The target, a bacterial four helix bundle protein: MKKASVITEKSYVFALKVVALARAIRKQGEYELASQLIRSGTSIGANVEEAQNGFSRADFIAKIGIALKEAAETRYWLRLLRDSQLSPKDNISQAILDVEELHRILASIVKTSREKPPPQLSILHPQLSAKRLRS

The starting design, a 74-residue minibinder with three helices: MDKDELEEELEEIAEFFKPGLSKSSKTREEFNEAYDEFAEVLKEYGVKKKDDLTPKQQEIYSEIVNLFIQIGFN

In silico complex, binder last:
């Protein structure tokens, strides 16, 4: 069995890439954009971790939602750095692809975790009442 | 304390999430309701954070969360 979920592993690997990118950008003298990239890029995985410690579906959705917003922000910083030519060459393009993948995964989790049961009683009651009728 | 009872409840919930039976008869909305039941079980046993669980219970907890994530991703 897996020790950690796929999103947990992917977001951690991405955070390592972000740290490496930010160090290279700071070495080029760009400190403020590097700091923005580190904060948002490492926050994705941090919020995924917090979601796995949540004890309600609402708390889970809220934490994944924060991670999703951080992924969108991180994509913005990466594109800004690429288009302003303030970043190392090939690594920034791959980081953009990686954060776009994280964003798609996180968005899917949020959407499906919010879905409510259909408003038909017969569909809900037969599926659940089998376990309840064994009282 | 009630650790064996909690472990059994968590194992039953984990079985609900497993794909053998879930694909043919369960909807994503039912998995969301099962996750709500999972949360209620943890609350009933006074679990407020993951560290309140034994290592074996943490493993089952993580399996439930991972399965829930996979269902939401598919």
């Amino acid at each position: 069995m897996k020790k950690a979920s796929v999103i947990t592993e992917k977001s951690y690997v991405f955070a390592l890439k972000v740290v490496a990118l930010a160090r290279a950008i700071r070495k080029q003298g760009e400190y403020e954009l590097a700091s923005q990239l580190i904060r948002s890029g490492t926050s994705i995985g941090a919020n995924v971790e917090e979601a796995q410690n949540g004890f309600s579906r609402a708390d889970f959705i809220a934490k994944i939602g924060i991670a999703l917003k951080e992924a969108a922000e991180t994509r913005y910083w990466l594109r800004l750095l690429r288009d302003s030519q303030l970043s190392p060459k090939d690594n920034i393009s791959q980081a953009i692809l990686d954060v776009e993948e994280l964003h798609r995964i996180l968005a899917s989790i949020v959407k499906t975790s919010r879905e409510k049961p259909p408003p038909q009683l017969s569909i809900l009651h037969p599926q659940l009442s089998a376990k309840r009728l064994r009282s | 304390m009630d650790k064996d009872e909690l472990e059994e409840e968590l194992e039953e919930i984990a079985e609900f999430f497993k794909p053998g039976l879930s694909k043919s008869s369960k909807t994503r909305e039912e998995f969301n309701e099962a996750y709500d039941e999972f949360a209620e079980v943890l609350k009933e046993y006074g679990v407020k954070k993951k560290d309140d669980l034994t290592p074996k219970q943490q493993e089952i907890y993580s399996e439930i969360v991972n399965l829930f994530i996979q269902i939401g991703f598919n």

The site on the target included nonpolar helix residues such as I7, V48, F60 and I109, the stretch from Q52 to R57, and a loop running from E115 to H125. All structures and binding outcomes here were computed, and none was measured in an experiment. The starting design had no reliably predicted placement on the target.

Step 1 changed the binder's V to Y at position 47, in a loop, and ranked about level with the start. Neither version could be placed with confidence, and V47 stayed.

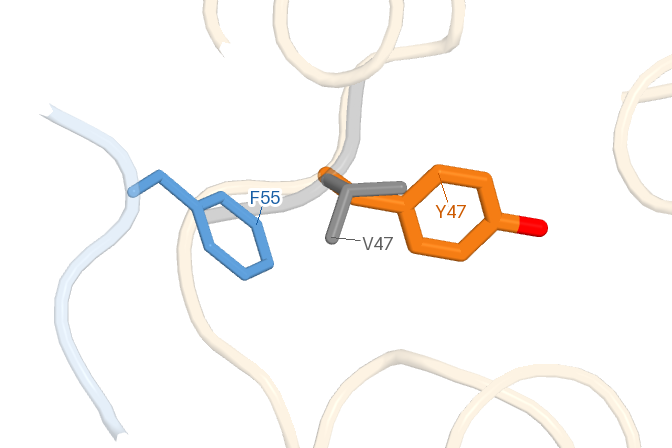
V (gray) to Y (orange) at position 47, with target F55 in blue and the old binder laid onto the new pose. Only one of the repeated predictions is pictured each time, with dashes for its possible hydrogen bonds; the discussion ignores those that don't recur across predictions.

Step 2 combined N to S at position 32, K to W at position 49 and F to Y at position 68, and scored below the start. With the placement still uncertain, no contacts could explain this, and the substitutions were dropped.

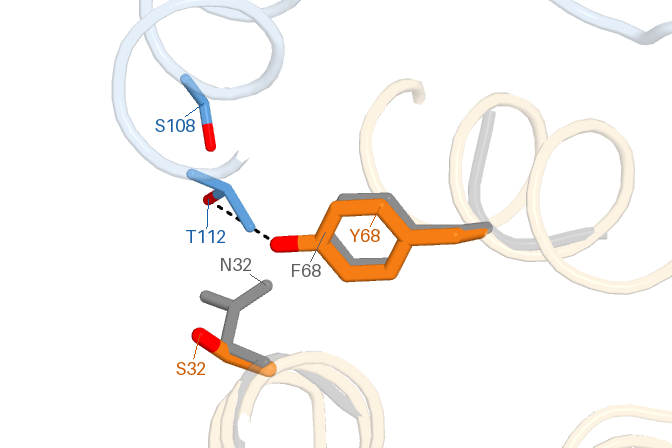
N to S at position 32 and F to Y at position 68, with target S108 and T112 and the old binder overlaid on the new pose.

Step 3, I to M at position 69 in helix 3, ranked far higher and became the best design so far. The binder now had a defined placement, with its M69 against target S5, I7, V48 and F60. Methionine is unbranched and more flexible than isoleucine, which probably let it reach into this largely nonpolar patch.

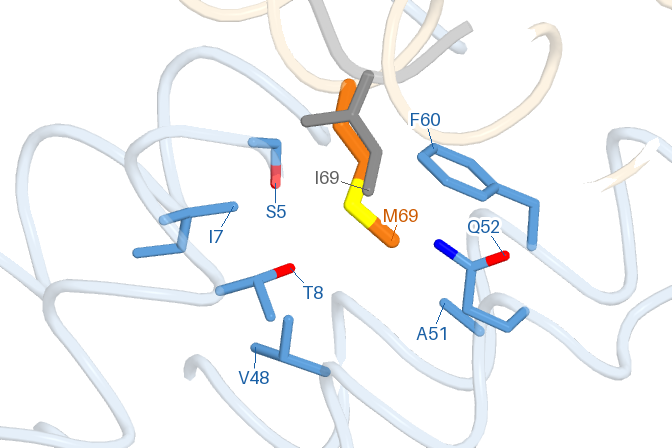
I to M at position 69, among target S5, I7, V48 and F60.

Step 4 paired E to P at position 12 with F to I at position 16, was computed to be unfavorable, and was discarded. Position 12 lost its salt bridge to target K131, while position 16 kept target L128 but lost H125. Proline, lacking a backbone hydrogen bond donor, may also have disturbed helix 1.

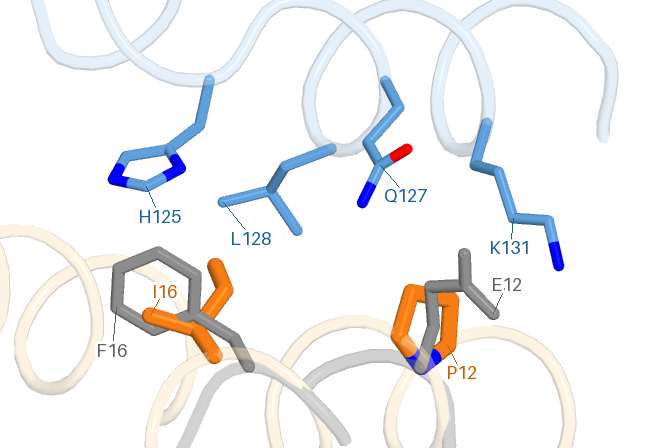
E to P at position 12 and F to I at position 16, near target H125, L128 and K131.

Step 5 made I to V at position 13, E to D at position 40 and N to W at position 66, and ranked lower. Binder N66 had hydrogen-bonded to target Q52 and the K3 backbone; tryptophan instead lay along K3 to S5 and bonded to the A4 backbone. That exchange may have cost something, though contacts also moved elsewhere. None was kept.

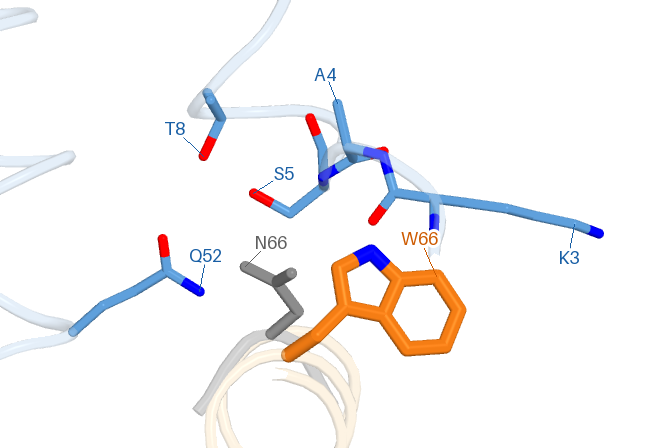
N to W at position 66, beside target K3, A4, S5 and Q52.

Step 6 brought E to K at position 9, Y to H at position 61 and Q to E at position 70, and was superior by the score, so all were carried forward. Position 9 gave up a salt bridge to target R132. Binder H61 stayed against target F55, its hydrogen bond moving from the Q52 backbone to that of G54, perhaps a better match for the smaller ring. Binder E70 kept the bond to the target's V6 backbone and added packing against S5. No single substitution could be credited.

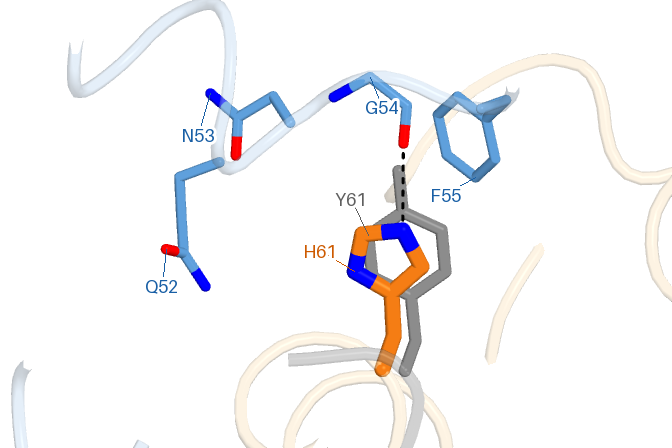
Y to H at position 61, alongside target Q52 to F55.

Step 7, E to R at position 29, left the ranking essentially unchanged and was not adopted. Arginine removed a like-charge pairing with target E115 but only grazed E115 to P118, where glutamate had packed. The effects may have cancelled.

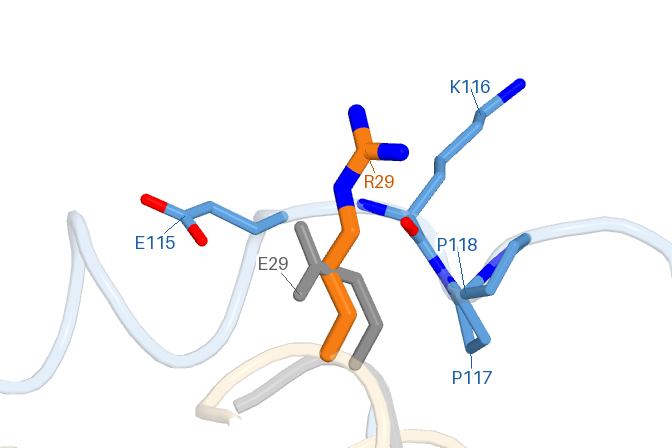
E to R at position 29, by target E115 to P118.

Step 8 joined A to L at position 39, E to D at position 63 and M to W at position 69, and scored far below the best design so far. Binder L39 reached target G54, F55 and R57, and binder D63 formed a salt bridge with target K2. Tryptophan kept methionine's partners and added target I7 and I64, but the binder shifted, possibly to accommodate the extra bulk. The set was rejected.

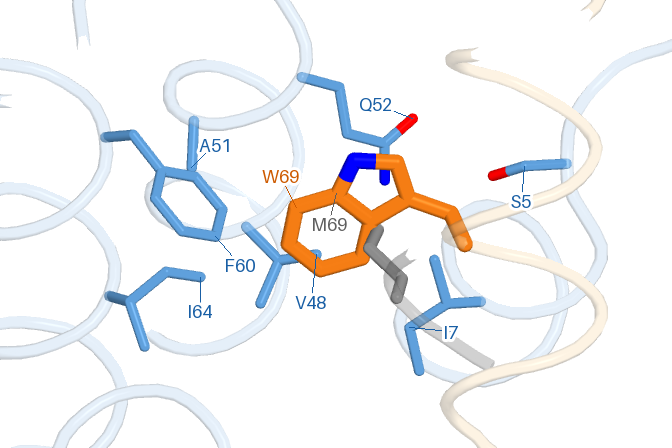
M to W at position 69, among target I7, V48, F60 and I64.

Step 9 tried N to H at position 66, M to W at position 69 and G to N at position 72, and was computed to be strongly unfavorable. Binder H66 and N72 gained hydrogen bonds, but packing was lost between binder V65 and target F60, and between binder F68 and target S113. This set was also dropped. Tryptophan at position 69 featured in both large setbacks, suggesting that it was too bulky, although it was never tested alone.

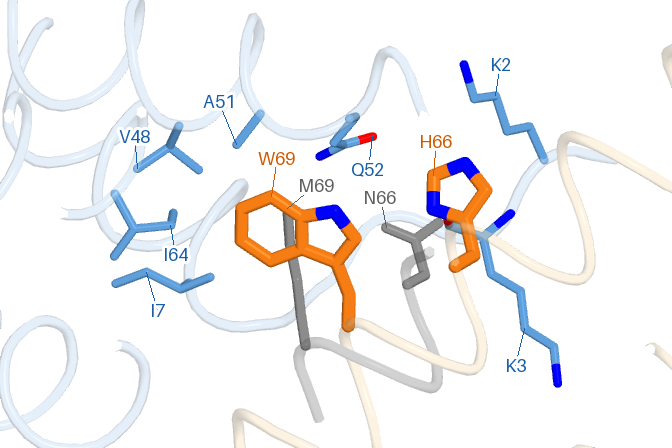
M to W at position 69 and N to H at position 66, with target K2, K3, V48 and I64.

Step 10, N to K at position 32 with K to G at position 50, ranked far lower and was abandoned. The binder could no longer be placed reliably. Its N32 had packed against target R57 and hydrogen-bonded to the T112 and E115 backbones, while its K50 had bonded to target N53 and rested on F55. Losing either set of contacts, or putting a positive charge near R57, could have been responsible.

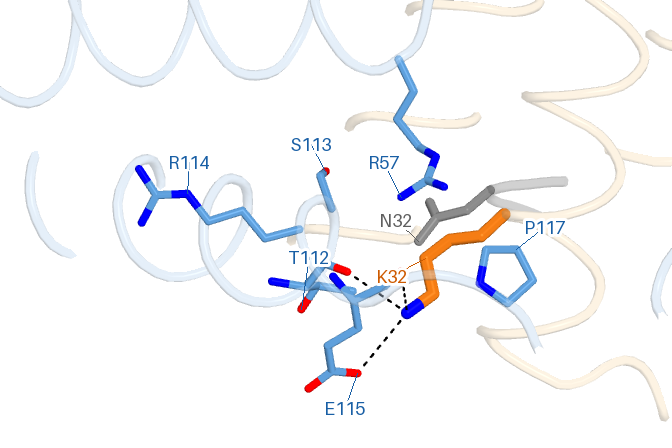
N to K at position 32, near target R57, T112 and E115.

Step 11, A to W at position 39, was expected to reduce affinity, so alanine stayed. Where alanine had only brushed target F55 and S56, tryptophan covered G54 to R57 and F60, but binder R28 and E29 lost their packing against target T112 and K116. As perhaps with leucine in step 8, a larger side chain may have levered helix 2 away.

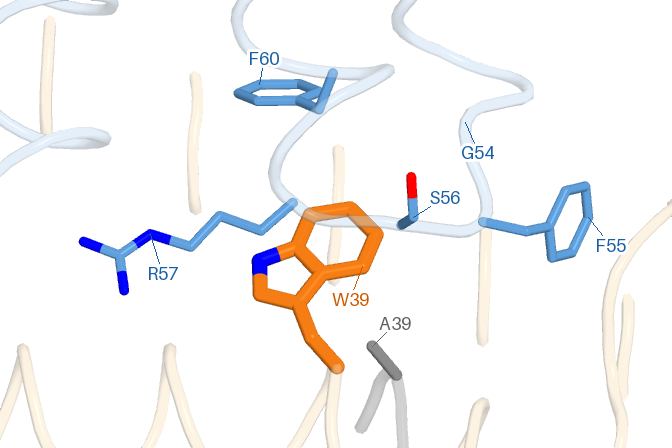
A to W at position 39, with target G54 to R57 and F60.

Step 12, E to K at position 40, scored about the same and was set aside. Glutamate had scarcely reached target R132 and lysine found no lasting partner, so charge here apparently mattered little.

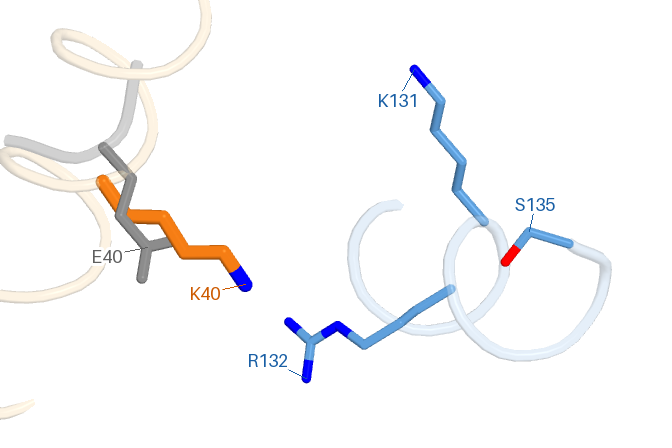
E to K at position 40, with target K131, R132 and S135.

Step 13 made Y to L at position 35, L to M at position 42 and F to I at position 73, and was far inferior by the score. The old side chains had packed against target S56 and R57, F55, and I105, respectively. The new placement was too uncertain to show which change mattered, and none was retained.

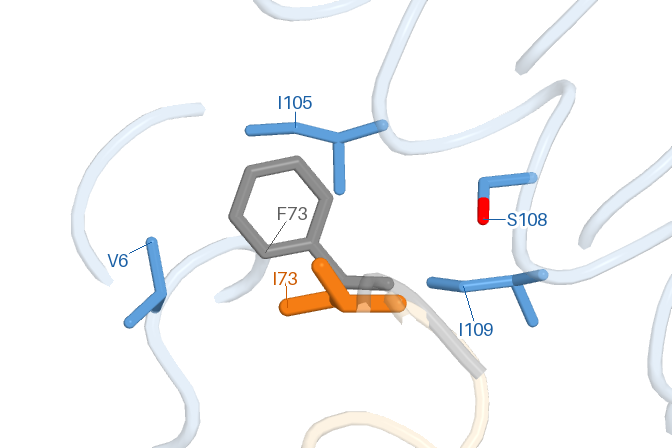
F to I at position 73, near target V6, I105 and I109.

Step 14, K to D at position 9, was computed to be roughly neutral, and lysine stayed. Aspartate touched target L128, whereas lysine had lacked a steady contact. Such tolerance of a charge reversal suggested that the gain in step 6 owed little to this position's charge.

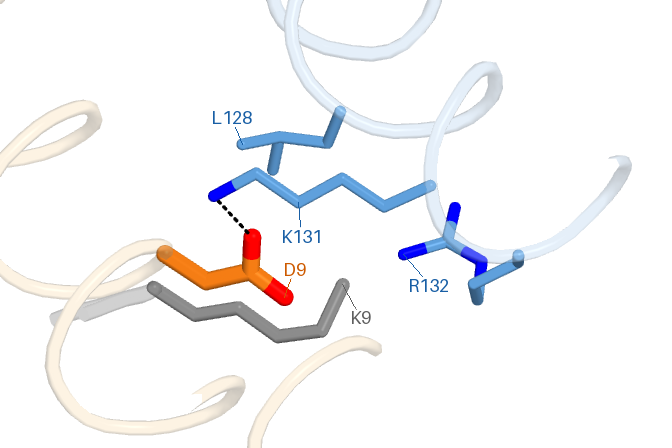
K to D at position 9, with target L128, K131 and R132.

Step 15, E to A at position 33, scored above the best design so far and replaced it. Glutamate had packed against target P117; alanine met L121 instead. Binder K9 and E12 also gained contact with target L124, and binder A34 with target I123. A small, helix-favoring side chain plausibly let this nonpolar stretch of the target settle closer.

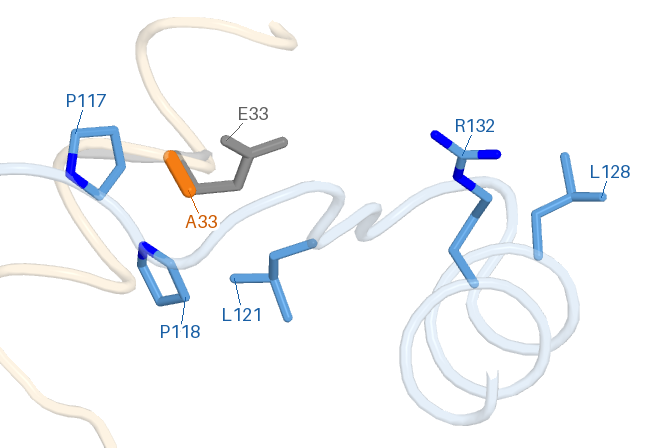
E to A at position 33, beside target P117, P118 and L121.

Step 16 coupled F to Y at position 16 with F to A at position 73, was expected to enhance affinity, and was kept. Tyrosine preserved the packing against target I123. Alanine gave up target V6 and I105 but still met I109, and binder G72 gained a backbone-to-backbone hydrogen bond with that residue. Removing the ring may have allowed a closer approach, though neither substitution was isolated.

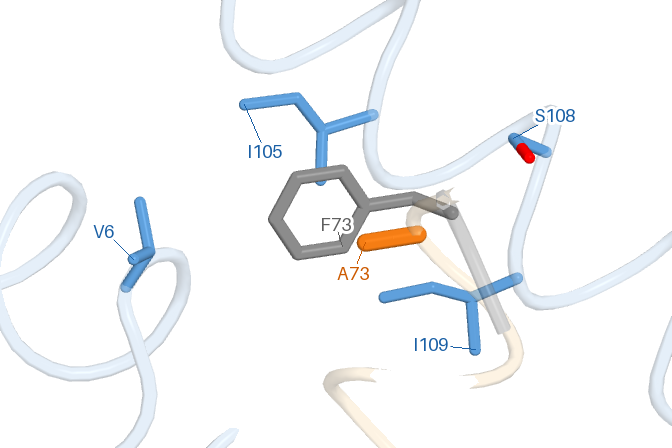
F to A at position 73, near target V6, I105 and I109.

The resulting design was the best overall, ranking far higher than the start with a confidently predicted interface: MDKDELEEKLEEIAEYFKPGLSKSSKTREEFNAAYDEFAEVLKEYGVKKKDDLTPKQQEIHSEIVNLFMEIGAN

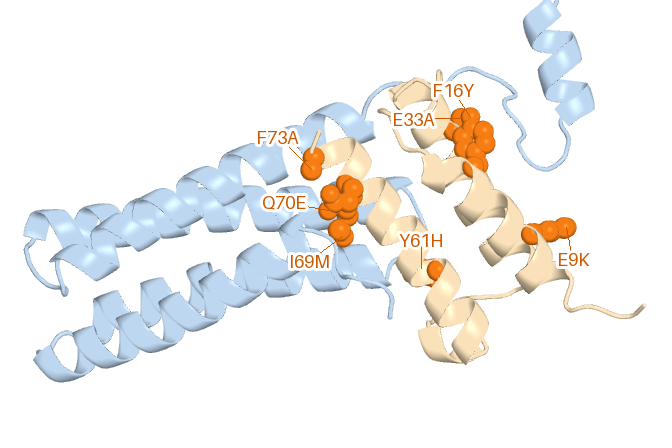
The final complex, with the target pale blue, the binder pale orange and the side chains that differ from the start as orange spheres.

The predictions favored, above all, a flexible nonpolar methionine at binder position 69, lodged among target I7, V48, A51 and F60, with binder V65 and F68 also covering F60. Binder L42, V47, K50 and H61 gathered around target F55. Polar side chains on helix 2 completed the modelled interface: N32 bonded to the target's T112 and E115 backbones, D36 formed a salt bridge with target R57, and E37 bonded to target S122 through L124, although D36 and E37 were never varied. Alanine was favored at position 33 and, together with Y16, at position 73.

The predictions disfavored tryptophan at position 39. Less certainly, because the substitutions came in groups, they argued against tryptophan at positions 66 and 69, proline in helix 1, and replacing binder N32, Y35, L42 or K50. On this target, they tended to favor side chains that fitted without displacing their neighbors over those that simply touched more.